Mutating a nanobody against a copper-binding protein

The target is a copper-binding protein from Pseudomonadota.

Target sequence: MLSVTAAAWTPGAFAQAAPANQAAAPASADLTDGEIRKVDKTTGKITIKHGRIKHLDMPAMTMVFQARDATLLDKVQAGDKVRFGADKDGEKLIVTDIQPIR

Starting nanobody, numbered sequentially along the chain: QVQLVESGGGLVQAGGSLRLSCAASGFTLRDANAHWYRQAPGKEREWVAAIEADDGITHYADSVKGRFTISRDNAKNTVYLQMNSLKPEDTAVYYCNVHRIDSRDHLLEYWGQGTQVTVSS

Structure prediction before any mutation:
Amino acid sequence: MLSVTAAAWTPGAFAQAAPANQAAAPASADLTDGEIRKVDKTTGKITIKHGRIKHLDMPAMTMVFQARDATLLDKVQAGDKVRFGADKDGEKLIVTDIQPIR
Amino acid sequence: QVQLVESGGGLVQAGGSLRLSCAASGFTLRDANAHWYRQAPGKEREWVAAIEADDGITHYADSVKGRFTISRDNAKNTVYLQMNSLKPEDTAVYYCNVHRIDSRDHLLEYWGQGTQVTVSS
């Protein structure tokens, strides 16, 4: 008679399915390479010559973004090479993060 | 009311040339970033060339550099793609695409219908 021998072996598989409650939104770690063309601290806008932004289906181009947080603009100046996070907030392009590249 | 209309596609021998046009209505192309994309049968759409708003700086995919030239005629509100030294691998439907930011900082994107380019060997 065939015995069930596999069940004794499930190391922790019955412990389970992980505790529920995983964070819902995957955070994209993908930053885009770019070069700062203009910073306008009065309007909170930044013009970036950027590489392809895959999650927005945008090719390499030069485009104006709204900084999500005005302090992001304090870290950069025209001519700087950067990695930056971009997203849409409704129909607006925003910069969510900027990391200068030395 | 916004429209992008491509024209100028056709059949051409390898080594030949074509000029594609993308005529815009309902907005001014000077204020927009314009792009050409292409899609070959069974392949994903790929970016080909861009011309930036205002100062007209141009950008090209490596596969077309030196052979293709994007330009804009603001008086005719039209973007062009001059394609020289065409190769069979340039065979695709070519699409005009425009991005602009309006006065409320909204991103607007428009696509044309596409024009077929076929390069025979």

Every structure and outcome here is computed rather than measured, with each mutation's effect inferred from a prediction of the complex.

Trial 1 makes L107->W in the binder's CDR3, and computed binding stays about level. The leucine rests against target L93 and forms a backbone-to-backbone hydrogen bond with target E91. Tryptophan keeps both and also reaches target L56, M58 and K88, but the pose shifts and binder framework residue W47 leaves target P59. The added and lost contacts may offset each other. The starting design remains the parent, the running best on which each mutation is made.

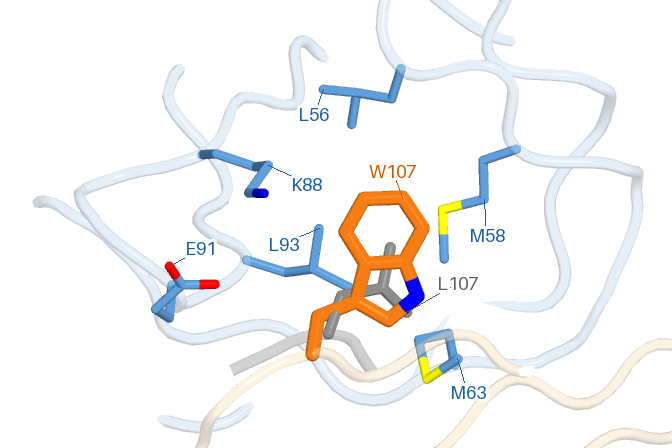
L107->W near target L56, M58, K88, E91 and L93, with the old binder laid onto the new pose, the old side chain gray, the new one orange and target residues blue. These views use one predicted model apiece and draw its polar contacts as dashes; the text counts only contacts that most of the models share.

Trial 2, E52->A in CDR2, is predicted to be harmless, with no real gain. The glutamate lies against target T62 and hydrogen-bonds to it, including to its backbone, whereas alanine only grazes it. The binder resettles, bringing its I57 against target R37 and its H59 to target M61 and T62, which may make up for the lost bonds. The parent keeps E52.

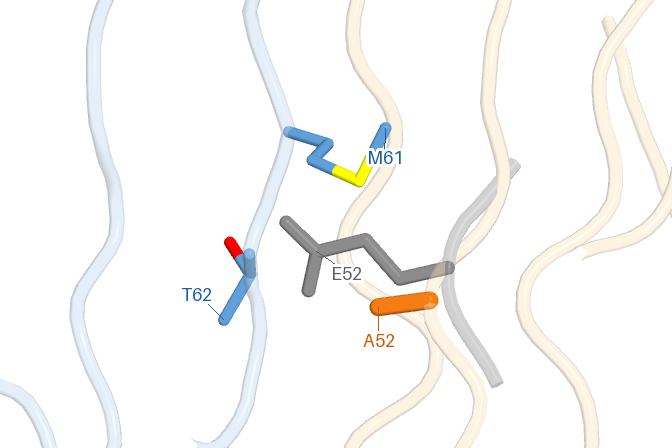
E52->A beside target M61 and T62.

Trial 3 makes L107->Y in CDR3, and computed binding goes up sharply. Tyrosine retains the leucine's backbone bond to target E91 and its contact with L93, and adds target M58, M63 and K88. As the pose adjusts, binder H99 meets target P59, binder W47 leaves it, and binder E52 sits less closely against target T62. Flexible methionine side chains fit well around aromatic rings, which may contribute, though the tryptophan result shows that not every ring will do. This variant becomes the parent.

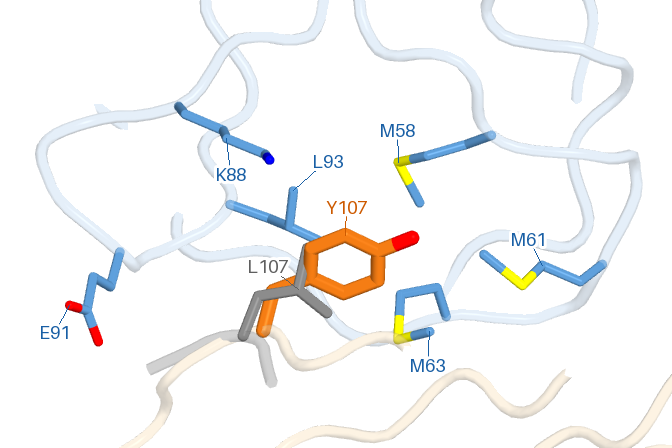
L107->Y among target M58, M61, M63, K88, E91 and L93.

Trial 4, I101->D in CDR3, brings a large predicted loss. The isoleucine makes a nonpolar contact with target M63. With aspartate, the binder cannot be placed reliably, so there are no new contacts to read. A likely cost is trading a hydrophobic partner for a charge that must shed water to sit beside methionine. The mutation is dropped.

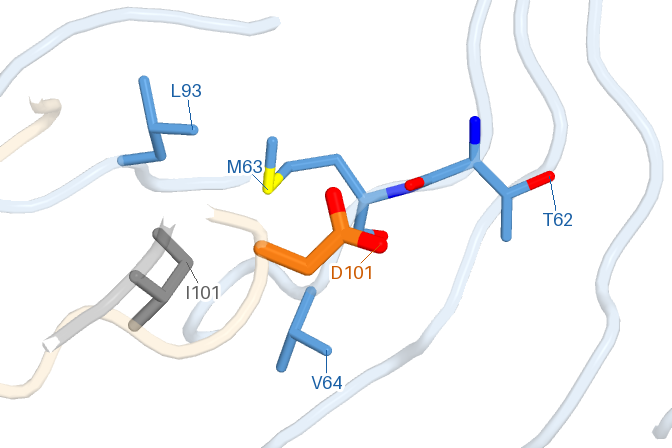
I101->D laid onto the parent's pose, near target T62, M63, V64 and L93.

Trial 5 makes H99->L in CDR3 and is predicted to be very harmful. In the parent, the histidine lies against target P59 and M61, while the leucine variant has no dependable pose. Although both target residues are nonpolar, hydrophobicity alone seems insufficient here, and the histidine's flat shape or polar nitrogens may matter. H99 stays.

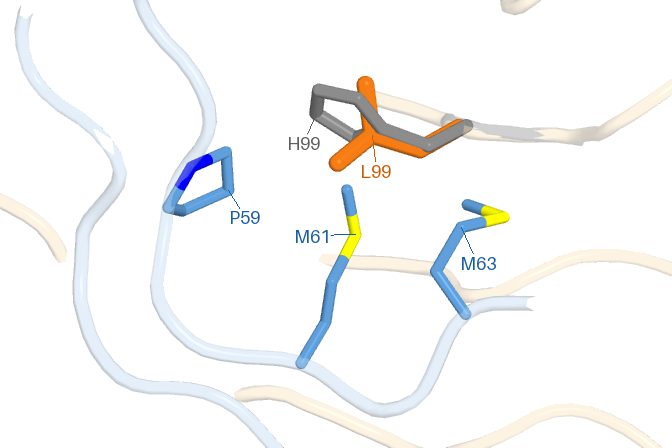
H99->L laid onto the parent's pose, with target P59, M61 and M63.

In trial 6, D54->R in CDR2 leaves computed binding essentially unchanged. The aspartate forms a salt bridge with target R37, and the arginine finds no lasting partner. Since even reversing the charge is tolerated, this bridge probably contributes little, as is common for ion pairs that water can reach. The parent keeps D54.

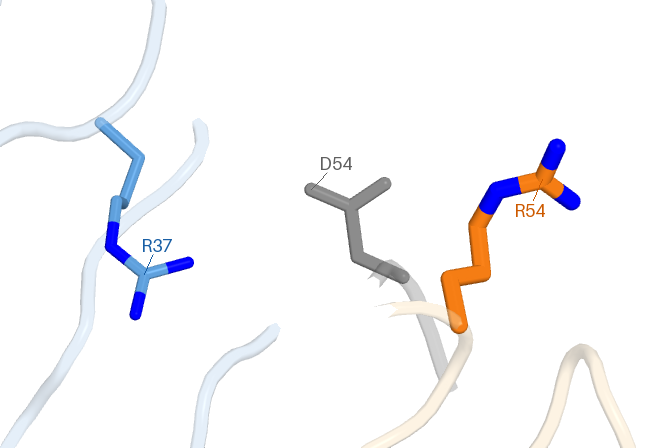
D54->R and target R37.

Trial 7 makes D105->G in CDR3, and computed binding goes down steeply. The aspartate forms a salt bridge with target K45, whereas glycine loses it and only brushes target E91 and K92. This ion pair appears to matter more than the one at binder position 54, although glycine may also loosen the loop. The mutation is not kept.

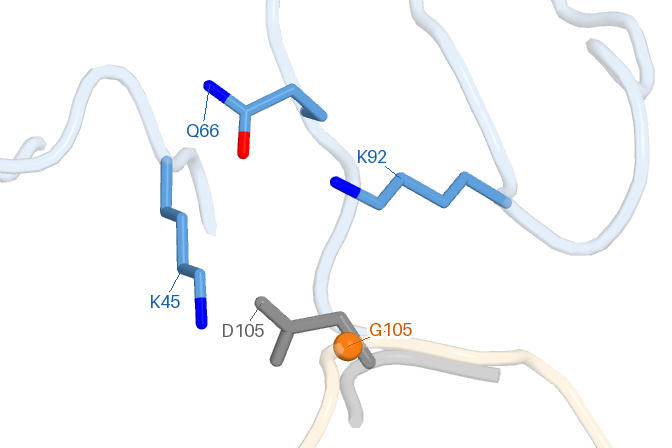
D105->G near target K45, Q66 and K92.

Trial 8, E52->L in CDR2, gives a predicted loss. The glutamate's hydrogen bond to target T62 disappears, and the leucine lies against target K49, M61 and T62 in a shifted pose. Alanine is tolerated here in the starting design, so the missing bond may not be the whole cause. Fitting in a bulky, branched nonpolar group may push the binder into a less favorable position. E52 is retained.

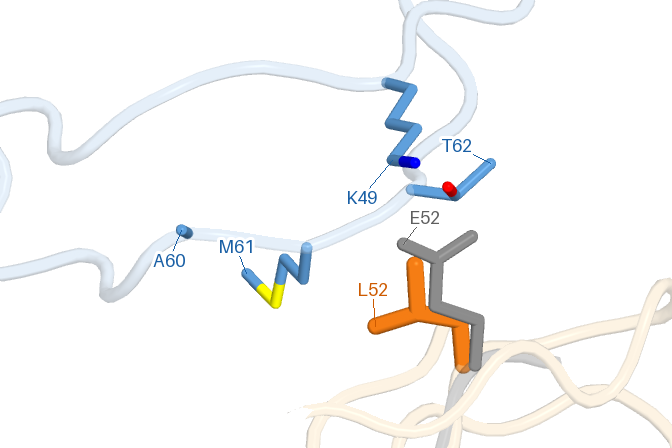
E52->L near target K49, A60, M61 and T62, with the old binder laid onto the new pose.

Trial 9 makes I57->S in CDR2, and computed binding goes up. Neither the parent's isoleucine nor the new serine touches the target consistently, so the contacts do not explain the result. A small polar residue might better suit this part of the loop, but that is conjecture. The variant becomes the parent, now carrying S57 and Y107.

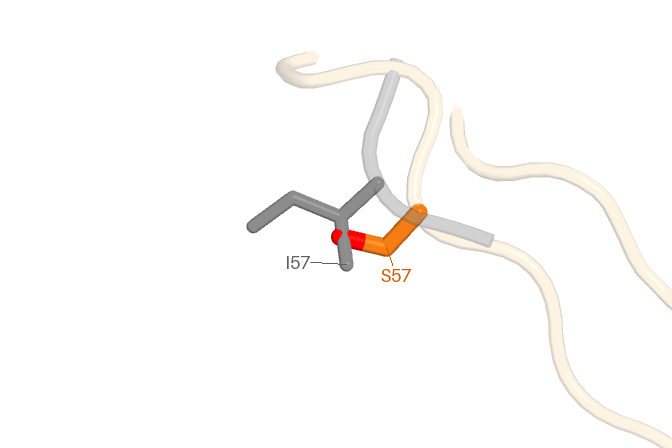
I57->S, with no target residue near enough to draw.

Trial 10, N33->F in CDR1, is predicted to be strongly harmful. The asparagine sits against target M61 and hydrogen-bonds to the backbone of target T62. Phenylalanine touches both residues but cannot form that bond. A large nonpolar ring is plausibly a poor fit so close to the target's polar backbone. The parent is unchanged.

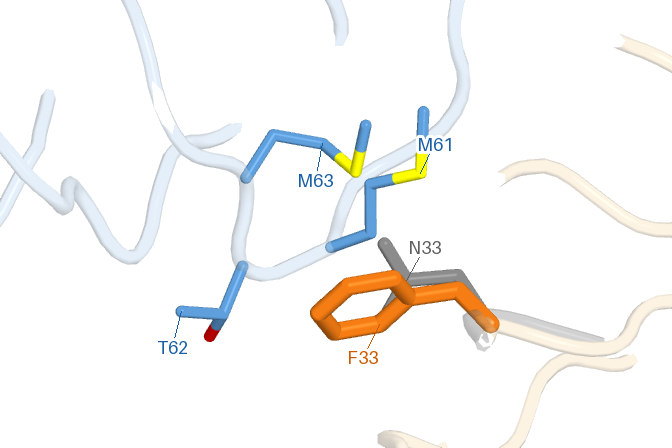
N33->F beside target M61, T62 and M63, with the old binder laid onto the new pose.

Trial 11 makes I101->D on the parent that now carries S57, and the predicted loss is again large. The isoleucine still contacts target M63 in this parent, and the aspartate variant again has no trustworthy placement. The same result in both backgrounds supports the inference that a carboxylate is ill suited to this nonpolar spot. I101 stays.

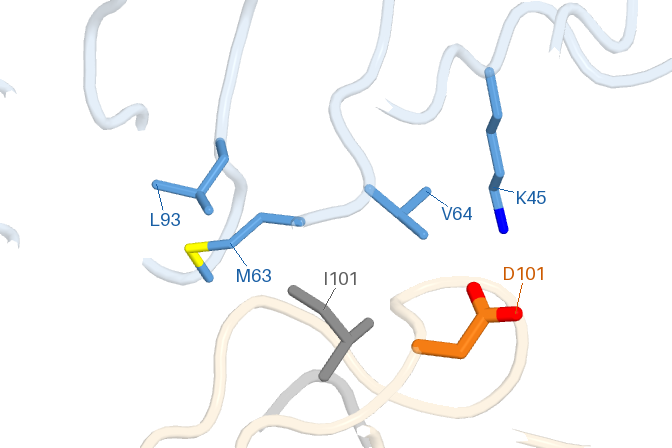
I101->D near target K45, M63, V64 and L93.

In trial 12, Y107->F in CDR3 sends computed binding far down. Phenylalanine preserves the tyrosine's contacts with target M58, M63, K88 and L93 and the backbone bond to E91. It even adds target M61, while binder D105 gains a touch on target K92. The contacts therefore do not account for the loss. The only chemical difference is the tyrosine hydroxyl, which appears important even though no hydrogen-bond partner is identified for it. The parent keeps Y107.

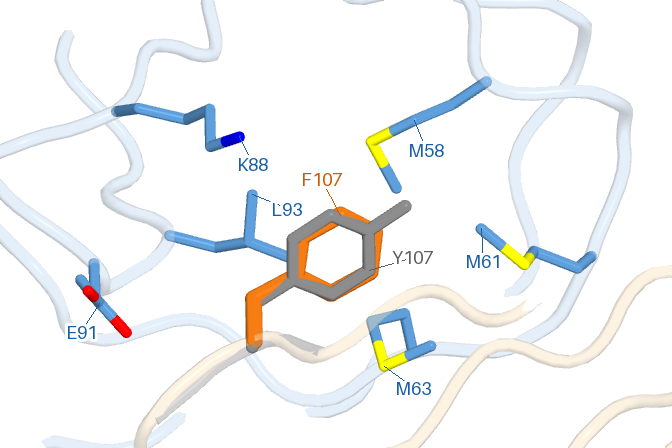
Y107->F among target M58, M61, M63, K88, E91 and L93, with the old binder laid onto the new pose.

Trial 13, N33->S in CDR1, is predicted to be roughly neutral. Serine maintains the asparagine's contact with target M61 but lacks its hydrogen bond to the T62 backbone. That bond thus seems dispensable, which points to size or nonpolar character as the trouble with phenylalanine. With no clear predicted gain, the parent keeps N33.

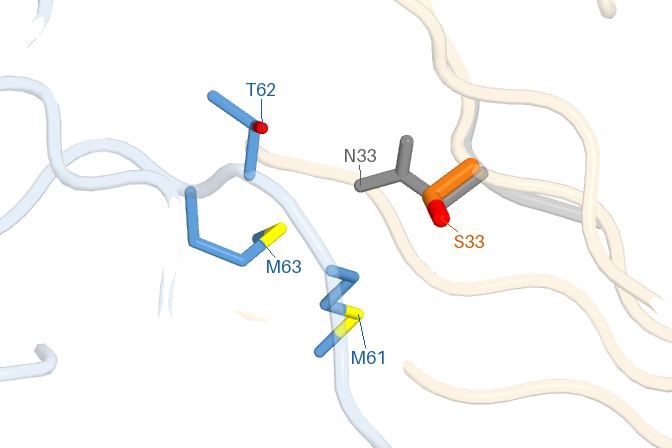
N33->S beside target M61, T62 and M63.

Trial 14 makes Y107->L, restoring the starting residue, and gives a large predicted loss. Leucine holds the backbone bond to target E91 and touches M58 and L93, but it no longer reaches target M63 or K88. Binder H99 also loses target P59. This mirrors trial 3 and suggests that tyrosine both covers its own patch and helps seat another part of CDR3. The reversion is discarded.

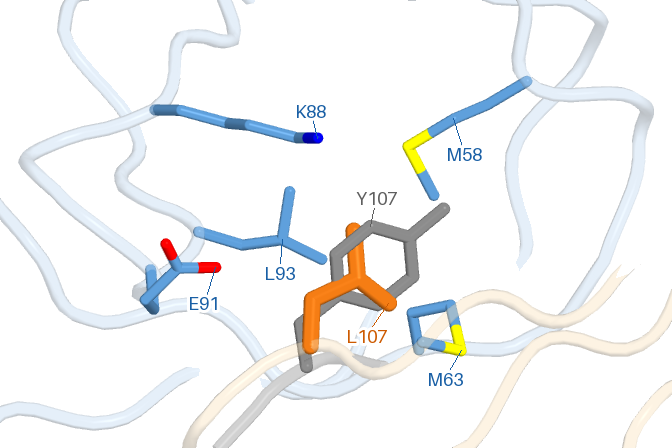
Y107->L near target M58, M63, K88, E91 and L93, with the old binder laid onto the new pose.

With Y107->Q in trial 15, computed binding goes down sharply. The tyrosine spans target M58, M63, K88 and L93, while the glutamine variant's pose is too uncertain to assign contacts. Glutamine offers a polar tip without a ring, and phenylalanine a ring without a polar tip. Together they suggest that the site favors both features, arranged as in tyrosine. Y107 remains.

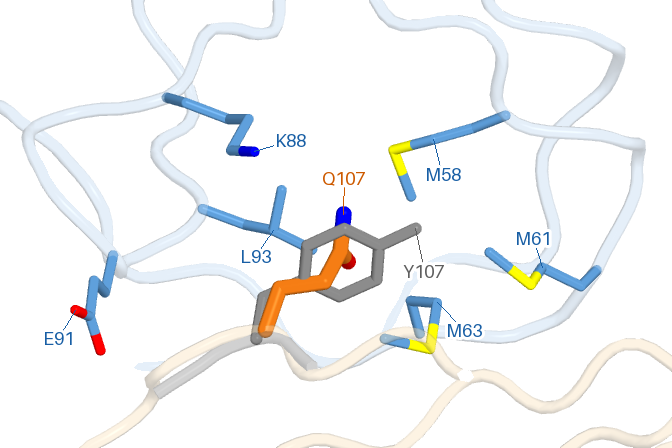
Y107->Q laid onto the parent's pose, among target M58, M61, M63, K88, E91 and L93.

Trial 16 makes N33->L in CDR1, at a large predicted loss. The asparagine meets target M61 and the T62 backbone, but with leucine no reliable arrangement of the complex emerges. Leucine branches like asparagine and is only somewhat bulkier, so polarity may count here as well as size. The mutation is set aside.

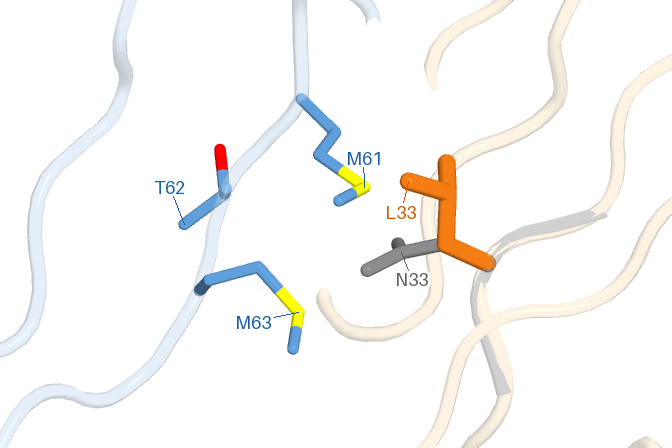
N33->L laid onto the parent's pose, beside target M61, T62 and M63.

Trial 17, N33->M, is predicted to be very harmful. Methionine keeps the contact with target M61 and gives up the bond to the T62 backbone, while binder Y107 also comes against M61. Serine lacks the same bond without penalty, so the likelier explanation is that a larger nonpolar side chain does not suit this position, even a flexible one. N33 stays.

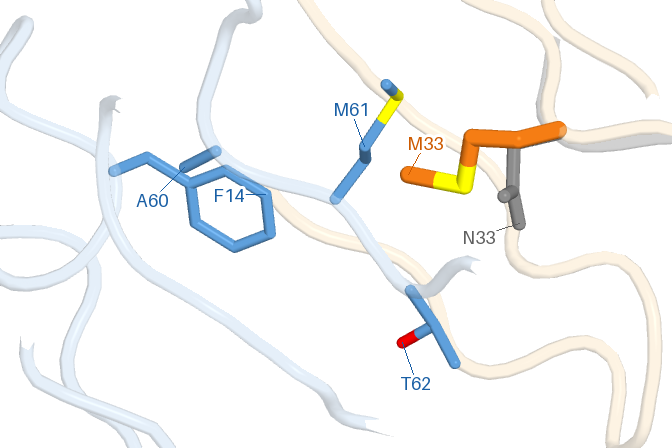
N33->M near target F14, A60, M61 and T62, with the old binder laid onto the new pose.

Trial 18 makes H99->V in CDR3, and computed binding goes down by a wide margin. Where histidine touches target P59 and M61, valine touches M61 and M63. The pose moves, and binder N33 loses its contact with target M61. Taken with the leucine result, this suggests that an aliphatic side chain cannot hold the binder in register as the histidine ring does. The parent keeps H99.

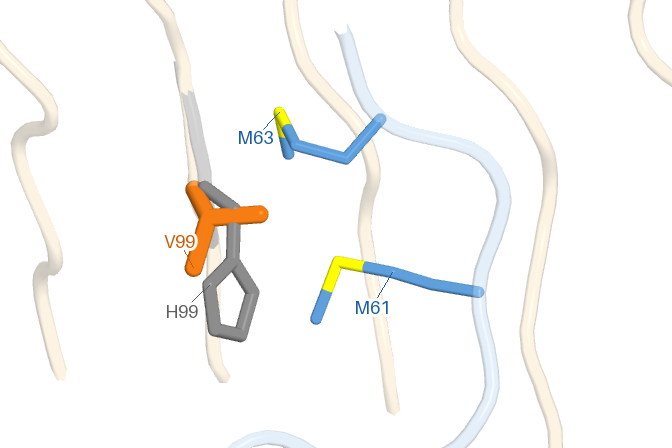
H99->V beside target M61 and M63, with the old binder laid onto the new pose.

Trial 19, D105->R in CDR3, produces a large predicted loss. The aspartate pairs with target K45, and the arginine variant cannot be positioned with any certainty. In the parent's pose, arginine would bring a positive charge near that lysine. Both glycine and arginine remove the salt bridge, making its loss the simplest shared explanation. The mutation is not kept.

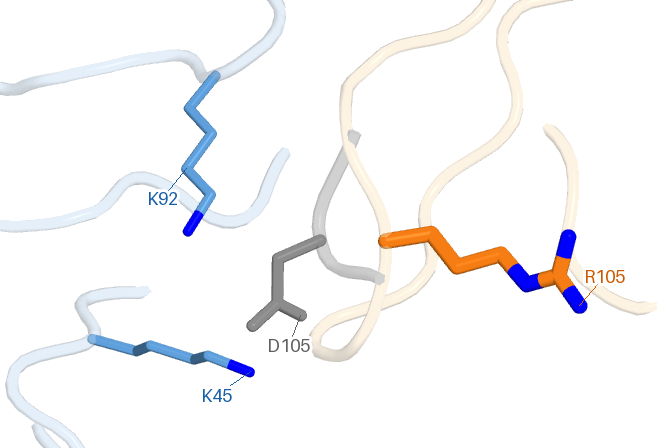
D105->R laid onto the parent's pose, near target K45 and K92.

The best design overall is the parent from trial 9, carrying L107->Y and I57->S. Its computed binding is far above that of the start, and its interface is predicted with confidence.

Final sequence: QVQLVESGGGLVQAGGSLRLSCAASGFTLRDANAHWYRQAPGKEREWVAAIEADDGSTHYADSVKGRFTISRDNAKNTVYLQMNSLKPEDTAVYYCNVHRIDSRDHYLEYWGQGTQVTVSS

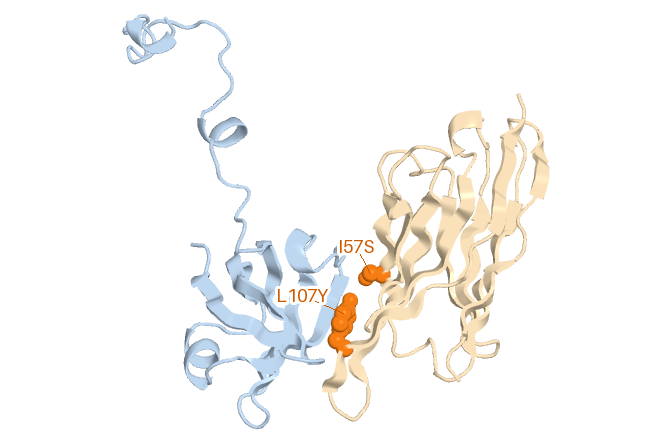
The whole final complex, with the target pale blue, the binder pale orange and the side chains from I57->S and L107->Y as orange spheres.

The predictions favor a binder that covers the target's methionine-rich patch of M58, P59, M61 and M63, along with nearby L93, mainly through CDR3. They favor tyrosine at binder position 107, with its ring on that patch and its backbone bonded to target E91. They also favor histidine at 99 against target P59 and M61, a hydrophobic isoleucine at 101 against target M63, and an acidic aspartate at 105 facing target K45. In CDR1, position 33 does best with a small polar residue, either asparagine or serine. Binder H35 contacts target P59, and binder H106 contacts target E91 and K92, but neither is tested by mutation. CDR2 is more forgiving, tolerating alanine at 52 and arginine at 54 in the backgrounds tried, and serine is preferred to isoleucine at 57 for no reason visible in the contacts.

The predictions disfavor larger nonpolar residues at binder position 33, leucine at 52, aliphatic replacements at 99, a negative charge at 101, removal of the acid at 105, and replacement of Y107 even by phenylalanine. On this largely nonpolar site, they reward a close match of shape and polarity at each position more than extra hydrophobic bulk or additional contacts.